Designing a nanobody against a DUF2383 domain-containing protein

The site on this bacterial DUF2383 domain-containing protein poses a problem of mixed chemistry. Its helices carry lysine and arginine side chains beside leucines, a phenylalanine and small polar groups, so a binder must cover greasy surface without stranding charges or hydrogen-bonding groups away from water.

Target sequence: MVKELQDIFRDVYIKERKLNMLYGILIEAGTIDNGFFVKARENQNGDLQMLQEINLQYGNQEIDSGILEKMGESLLQLRSSLKEREDLMREILKAENELVELYKNSLRFLTSDDQTRRLINRILTVKLFHKRELMDSLQTFTP

Starting nanobody: DVQLVESGGGLVQPGGSLRLSCAASESTLSDYPIAWYRQGPGEQRELVAVIFEGNSTLYADSVKGRFTISRDNAKNMVYLLMSNLRPEDTAVYYCNRDYFDPWGQGTQVTVSS

This is the structural model for those sequences.
């Protein structure tokens, strides 16, 4: 149980850092009102701080800066191969979906840590709204 | 595990209003985000509105401007005020605070002429 949570929270933190970089790429590239994505990224910055504390609580170490640098390089290469804003939004949706499933999985194991459970439920609830808004926005790109 | 109890549903004409209530007897709702979900016939349960601990709110686009979620901490209640109801709002409505807490029976809202 604790080892499963340790692995889940490490994966969650890595994926949230990746998603943060994806939002940054989208915001920098956009010429349209990016208010949704800016707010999503602001919420995520607070989440990342709390998730770092949870990771230390569950025995994970700080993520190596070299891993984060390689992740950023891979995402910039992905951006150069993506032709439209819609493609980048679909990558963000994919990452949000993966995170939703990881958060759900963590809740299956969080039976005795009420404080962490409340934080994860809060993050999951916000992601479900963001995911729905993103799905609705993508539907408008497909007339 | 905490189960919340929904009430206030009913049959209403299009354009009408209803106020749903969400109650718990043994848990303080003010410490949690409380969300309303709905499930229409043959559909998956969808998130409708949430009120957070600090009373900020989020709404699904389909209900923005028509639904209002609110909290009464003295009564330990959360409400969903539904205005200008449409036939597509017909569903069983549920409230919950924790994704894996047991779902209640819900409260049926039917919008029909």

All structures and binding changes here are computed, not measured in the lab. Numbering runs sequentially along each chain, not by an antibody scheme. Residues cited up to position 100 belong to the binder, and those from 104 onward to the target. Each round compares one swap with the parent sequence, the best design so far.

1. Q: Is the binder with F52Y predicted to be weaker or stronger? A: Weaker. F52, in CDR2, rests against target R122 and V126. Tyrosine adds only a hydroxyl, yet the variant cannot be placed reliably on the target, so no contacts are available to explain the loss. F52 stays.

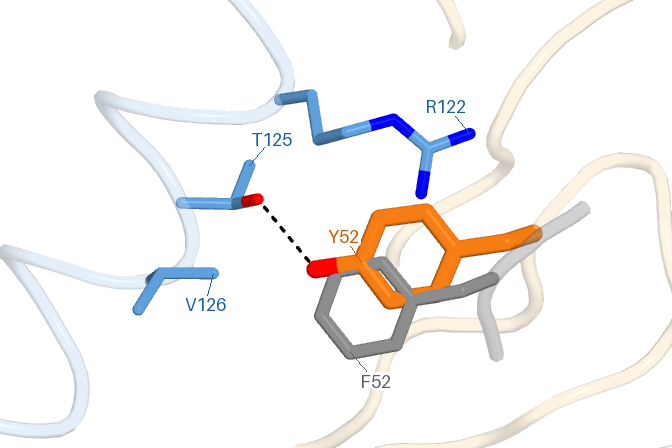
F52Y beside target R122, T125 and V126, with the old side chain gray, the new one orange and target residues blue. Throughout, dashed lines are the polar contacts of just the one model drawn; a bond that most other predictions lack is treated as absent in the text.

2. Q: What happens to binding if Y99E is introduced? A: Predicted binding decreases. Y99, in CDR3, lies against target K104 and L124, hydrogen-bonds to K104 and makes a backbone hydrogen bond to N121. The glutamate variant has no dependable binding pose. An acid might seem a good partner for lysine, but it probably cannot replace the ring's packing. Y99 stays.

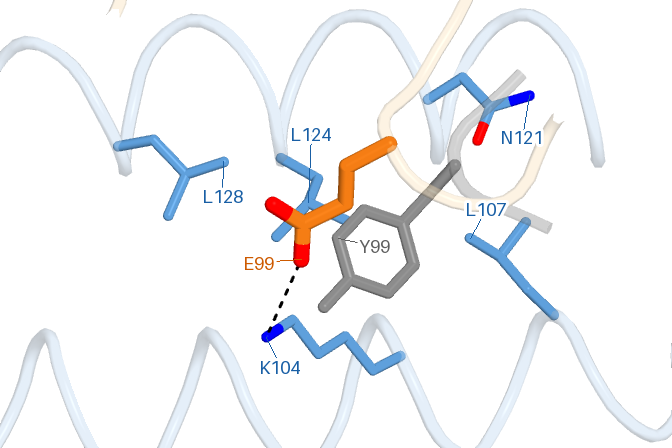
Y99E beside target K104, L107, N121, L124 and L128.

3. Q: Does the Y59F variant outperform the parent sequence? A: No, predicted performance is on par. This CDR2 residue only grazes target F129 as tyrosine, and F129 and E133 as phenylalanine, so its hydroxyl seems to matter little. The salt bridge from binder K64 to target E133 disappears at no evident cost. The swap is not kept.

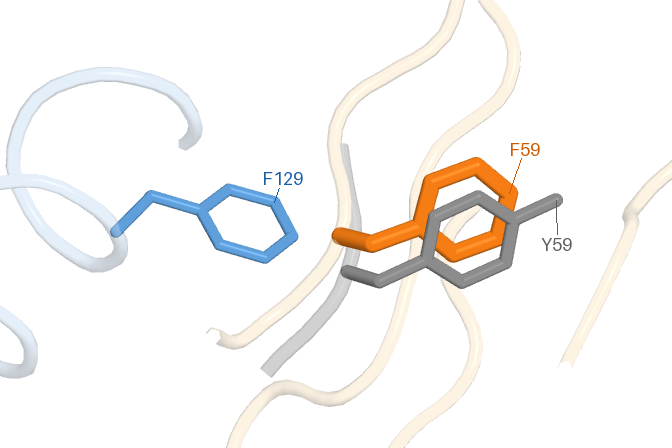
Y59F beside target F129.

4. Q: How does F100D affect complex formation? A: Complex formation is predicted to be favoured. F100, in CDR3, contacts target K104, L107 and R108. Aspartate keeps L107 and R108, while binder L47 gains contact with target T125. A smaller, acidic group plausibly suits these basic surroundings, although it forms no salt bridge here. F100D joins the parent sequence.

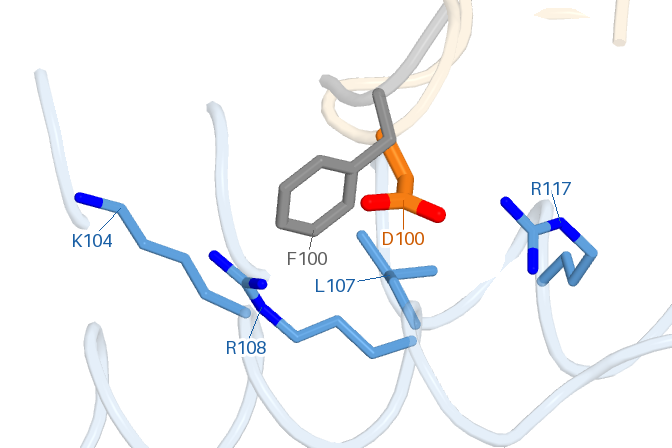
F100D beside target K104, L107, R108 and R117.

5. Q: Weaker or stronger: the binder with P33L? A: Stronger, by prediction. Proline in CDR1 only brushes target R122, whereas leucine packs against it, probably using the arginine's hydrocarbon stem. CDR3 adjusts too: R97 gains a backbone hydrogen bond to target N121 as D98 lets go of that residue, Y99 reaches L128, and D100 forms a salt bridge with R117. The benefit may therefore be partly indirect. P33L is carried forward.

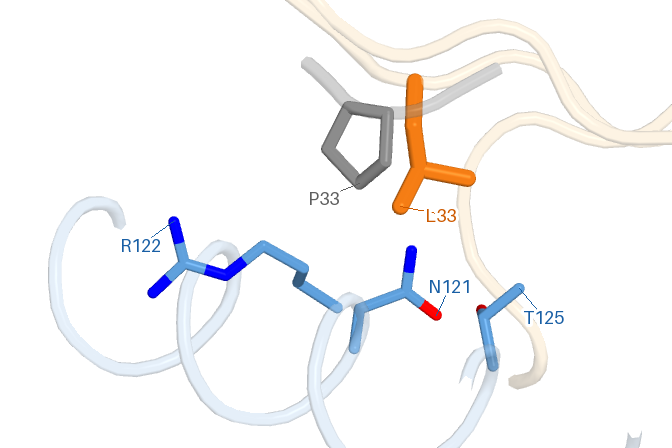
P33L beside target N121, R122 and T125.

6. Q: With L33 and D100 in place, what does F52Y do to binding? A: Modelled binding decreases. Tyrosine meets target R122 and V126 as phenylalanine does. Binder L33 and D98 gain some packing, but V50 loses target T125 and F129, and L47 loses T125. Accommodating the hydroxyl may loosen this neighbouring patch. F52 stays.

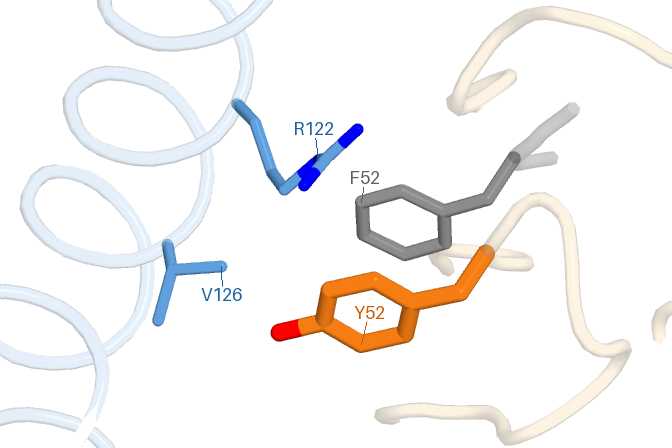
F52Y beside target R122 and V126.

7. Q: Does the V50W variant bind better than the parent sequence? A: No, it is predicted to underperform badly. V50, in CDR2, sits against target T125 and F129, and with tryptophan no credible complex emerges. The large indole probably cannot fit a space that suits valine. The swap is dropped.

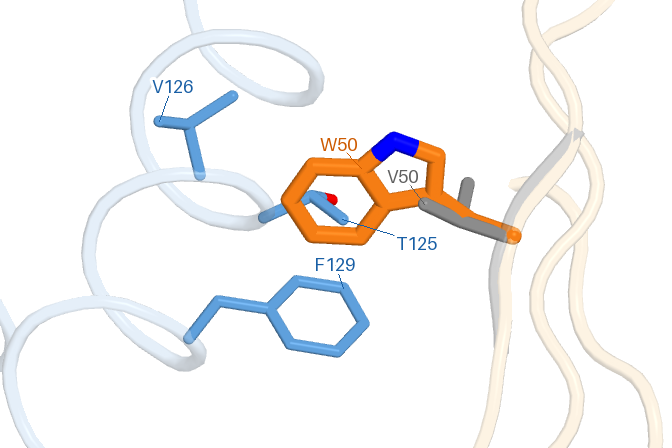
V50W, overlaid on the parent's pose, beside target T125, V126 and F129.

8. Q: What is the outcome of Y99F for complex formation? A: It is predicted to be strongly disfavoured. Y99 packs against target K104, L124 and L128 and hydrogen-bonds to K104. Phenylalanine keeps the ring but lacks the hydroxyl, and the variant finds no reliable pose. This suggests that a ring alone is insufficient here. Y99 stays.

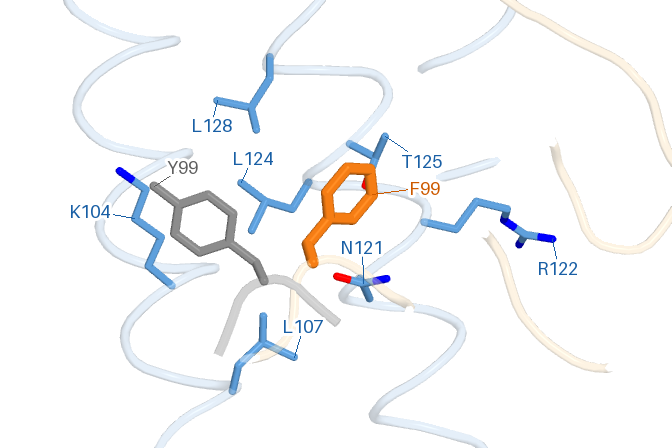
Y99F, overlaid on the parent's pose, beside target residues including K104, N121, L124 and L128.

9. Q: Is the binder weaker or stronger with F52D? A: Weaker, as computed. Aspartate gives up the ring's packing on target R122 and V126 and makes no lasting contact, even with the arginine. Binder V50 also loses target T125. A new backbone hydrogen bond from D31 to R118 and packing of L33 on T125 apparently do not compensate. F52 stays.

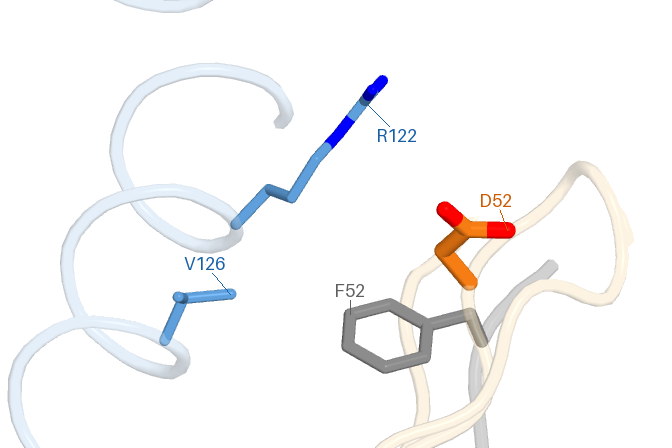
F52D beside target R122 and V126.

10. Q: If Y99H is introduced, what happens to binding? A: Predicted binding increases. Histidine leaves target K104 and L128, keeps L124 and the backbone bond to N121, packs on N121 and hydrogen-bonds to T125. Binder L33 and D98 also engage N121, while R97 releases it and L47 leaves T125. Taken with the glutamate and phenylalanine results, this suggests a need for a ring that can hydrogen-bond, though not necessarily to K104. Y99H is kept.

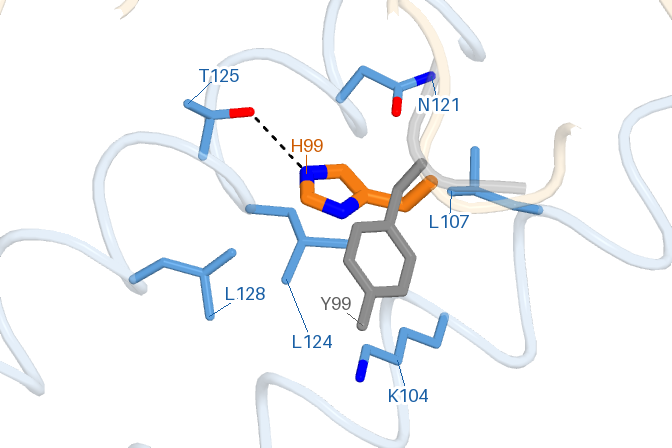
Y99H beside target K104, L107, N121, L124, T125 and L128.

11. Q: Does F52Y outperform the parent sequence that now carries H99? A: No, its predicted binding is far poorer. Tyrosine still touches target R122 and V126, but the binder shifts. E53 gains a salt bridge with R122, while L33, V50 and D100 lose their packing on N121, T125 and L107 respectively. The cost seems to be spread across the interface. The swap is dropped.

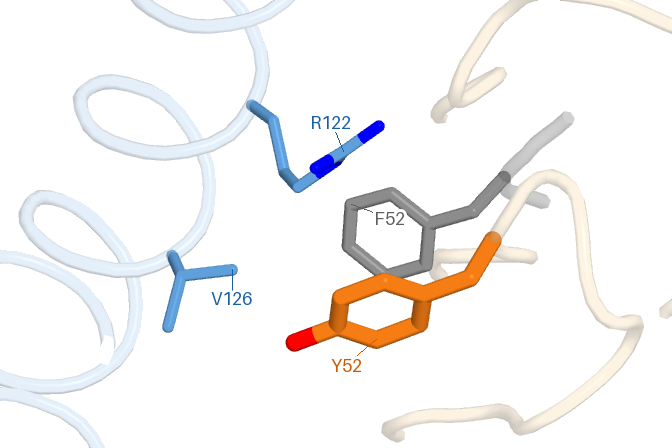
F52Y beside target R122 and V126.

12. Q: How does complex formation respond to D100V? A: It is predicted to be favoured. Valine keeps the packing on target L107 and R108 but forfeits the salt bridge to R117. That arginine now meets binder Y32 and the D31 backbone, and F52 gains T125. Meanwhile Y32 leaves R118, L33 leaves R122 and V50 leaves F129. Since aspartate improves on phenylalanine and valine on aspartate, compact size may matter more here than charge. D100V is carried forward.

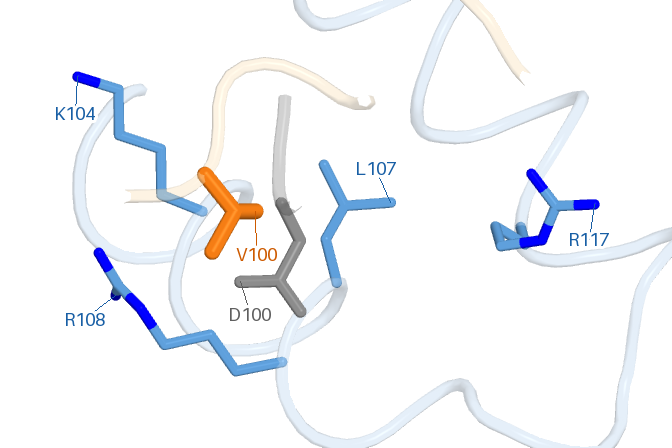
D100V beside target K104, L107, R108 and R117.

13. Q: Weaker or stronger: the binder with L58G? A: Neither, by prediction. L58, in CDR2, leans on target F129, which glycine scarcely reaches. That packing appears dispensable, perhaps because binder L47 and A60 also cover F129. L58 stays.

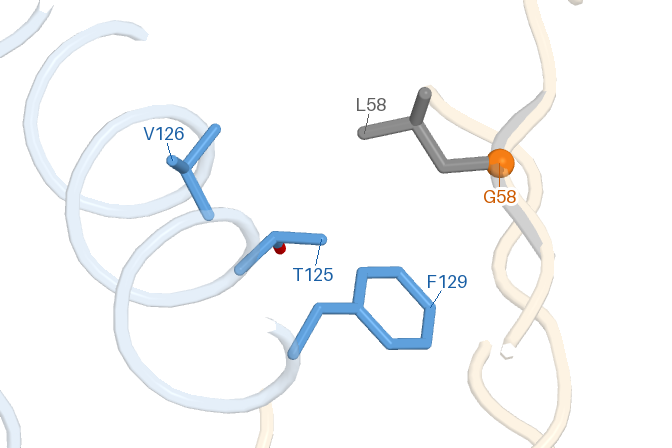
L58G beside target T125, V126 and F129.

14. Q: What happens to binding when F52Y is introduced alongside V100? A: Predicted binding stays put. Either ring packs on target R122 and T125, although the variant loses the hydrogen bond from binder S56 to R122. Position 52 now lies against T125 instead of V126, which may make the hydroxyl easier to accommodate. F52 stays.

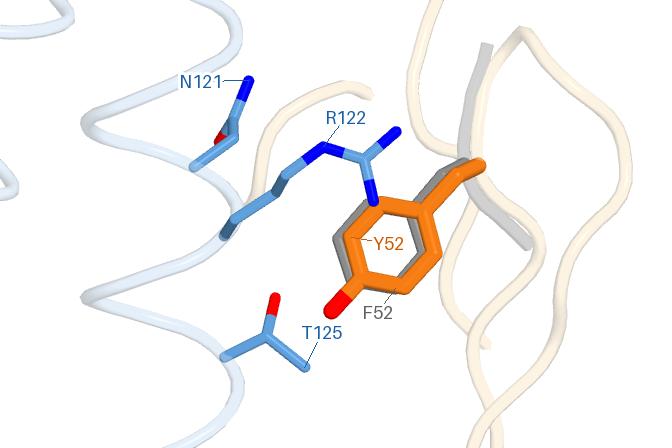
F52Y beside target N121, R122 and T125.

15. Q: Does the D98L variant outperform the parent sequence? A: No, it is predicted to fall far short. D98, in CDR3, forms a salt bridge with target R117 and a hydrogen bond to N121. A leucine side chain can make neither, which probably explains why the variant has no convincing pose. D98 stays.

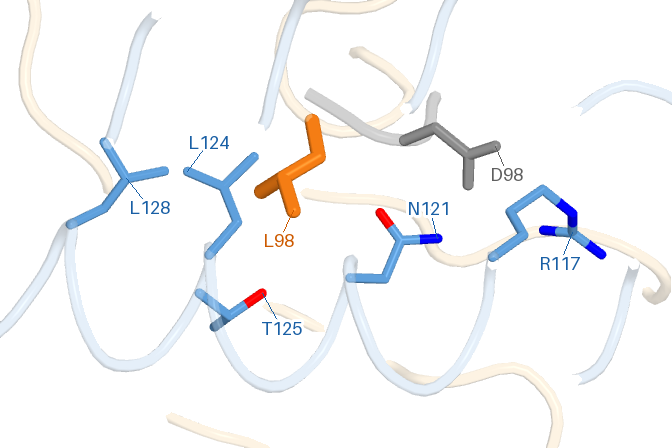
D98L, overlaid on the parent's pose, beside target R117, N121, L124, T125 and L128.

16. Q: What does D31G do to complex formation? A: It is predicted to leave it essentially unaffected. This CDR1 position hydrogen-bonds to target R117 through the backbone, and glycine does the same, so the acidic side chain appears to add little. The swap is not kept.

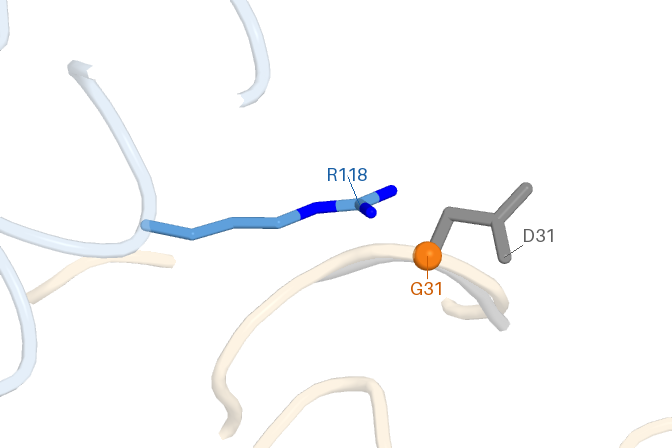
D31G beside target R118.

The best design overall comes from round 12. It carries P33L, Y99H and F100V relative to the start and is predicted to bind far better, with a confidently modelled interface.

Final sequence: DVQLVESGGGLVQPGGSLRLSCAASESTLSDYLIAWYRQGPGEQRELVAVIFEGNSTLYADSVKGRFTISRDNAKNMVYLLMSNLRPEDTAVYYCNRDHVDPWGQGTQVTVSS

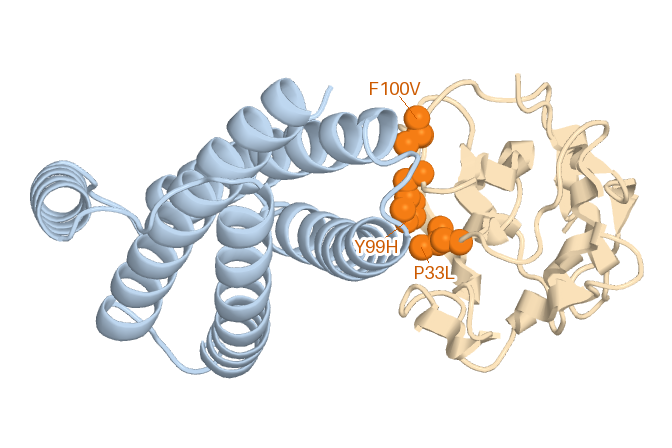
The whole final complex, with the target pale blue, the binder pale orange and side chains that differ from the start as orange spheres.

For this target, the predictions favour a CDR3 with an acid at 98 facing target R117 and N121, a hydrogen-bonding ring at 99 beside L124, T125 and L128, and a compact side chain at 100 against L107 and R108. Histidine and valine are the best residues tried at 99 and 100. In the other loops, the predictions favour leucine over proline at 33, valine at 50, and phenylalanine at 52 against target R122. Binder positions 31, 58 and 59 tolerate the swaps tried.

The predictions argue against great bulk at 50, purely nonpolar side chains at 98 or 99, and trading the rings at 52 or 99 for acids merely because a positive charge is near. Tyrosine at 52 is at best neutral, and its predicted cost depends on the rest of the binder.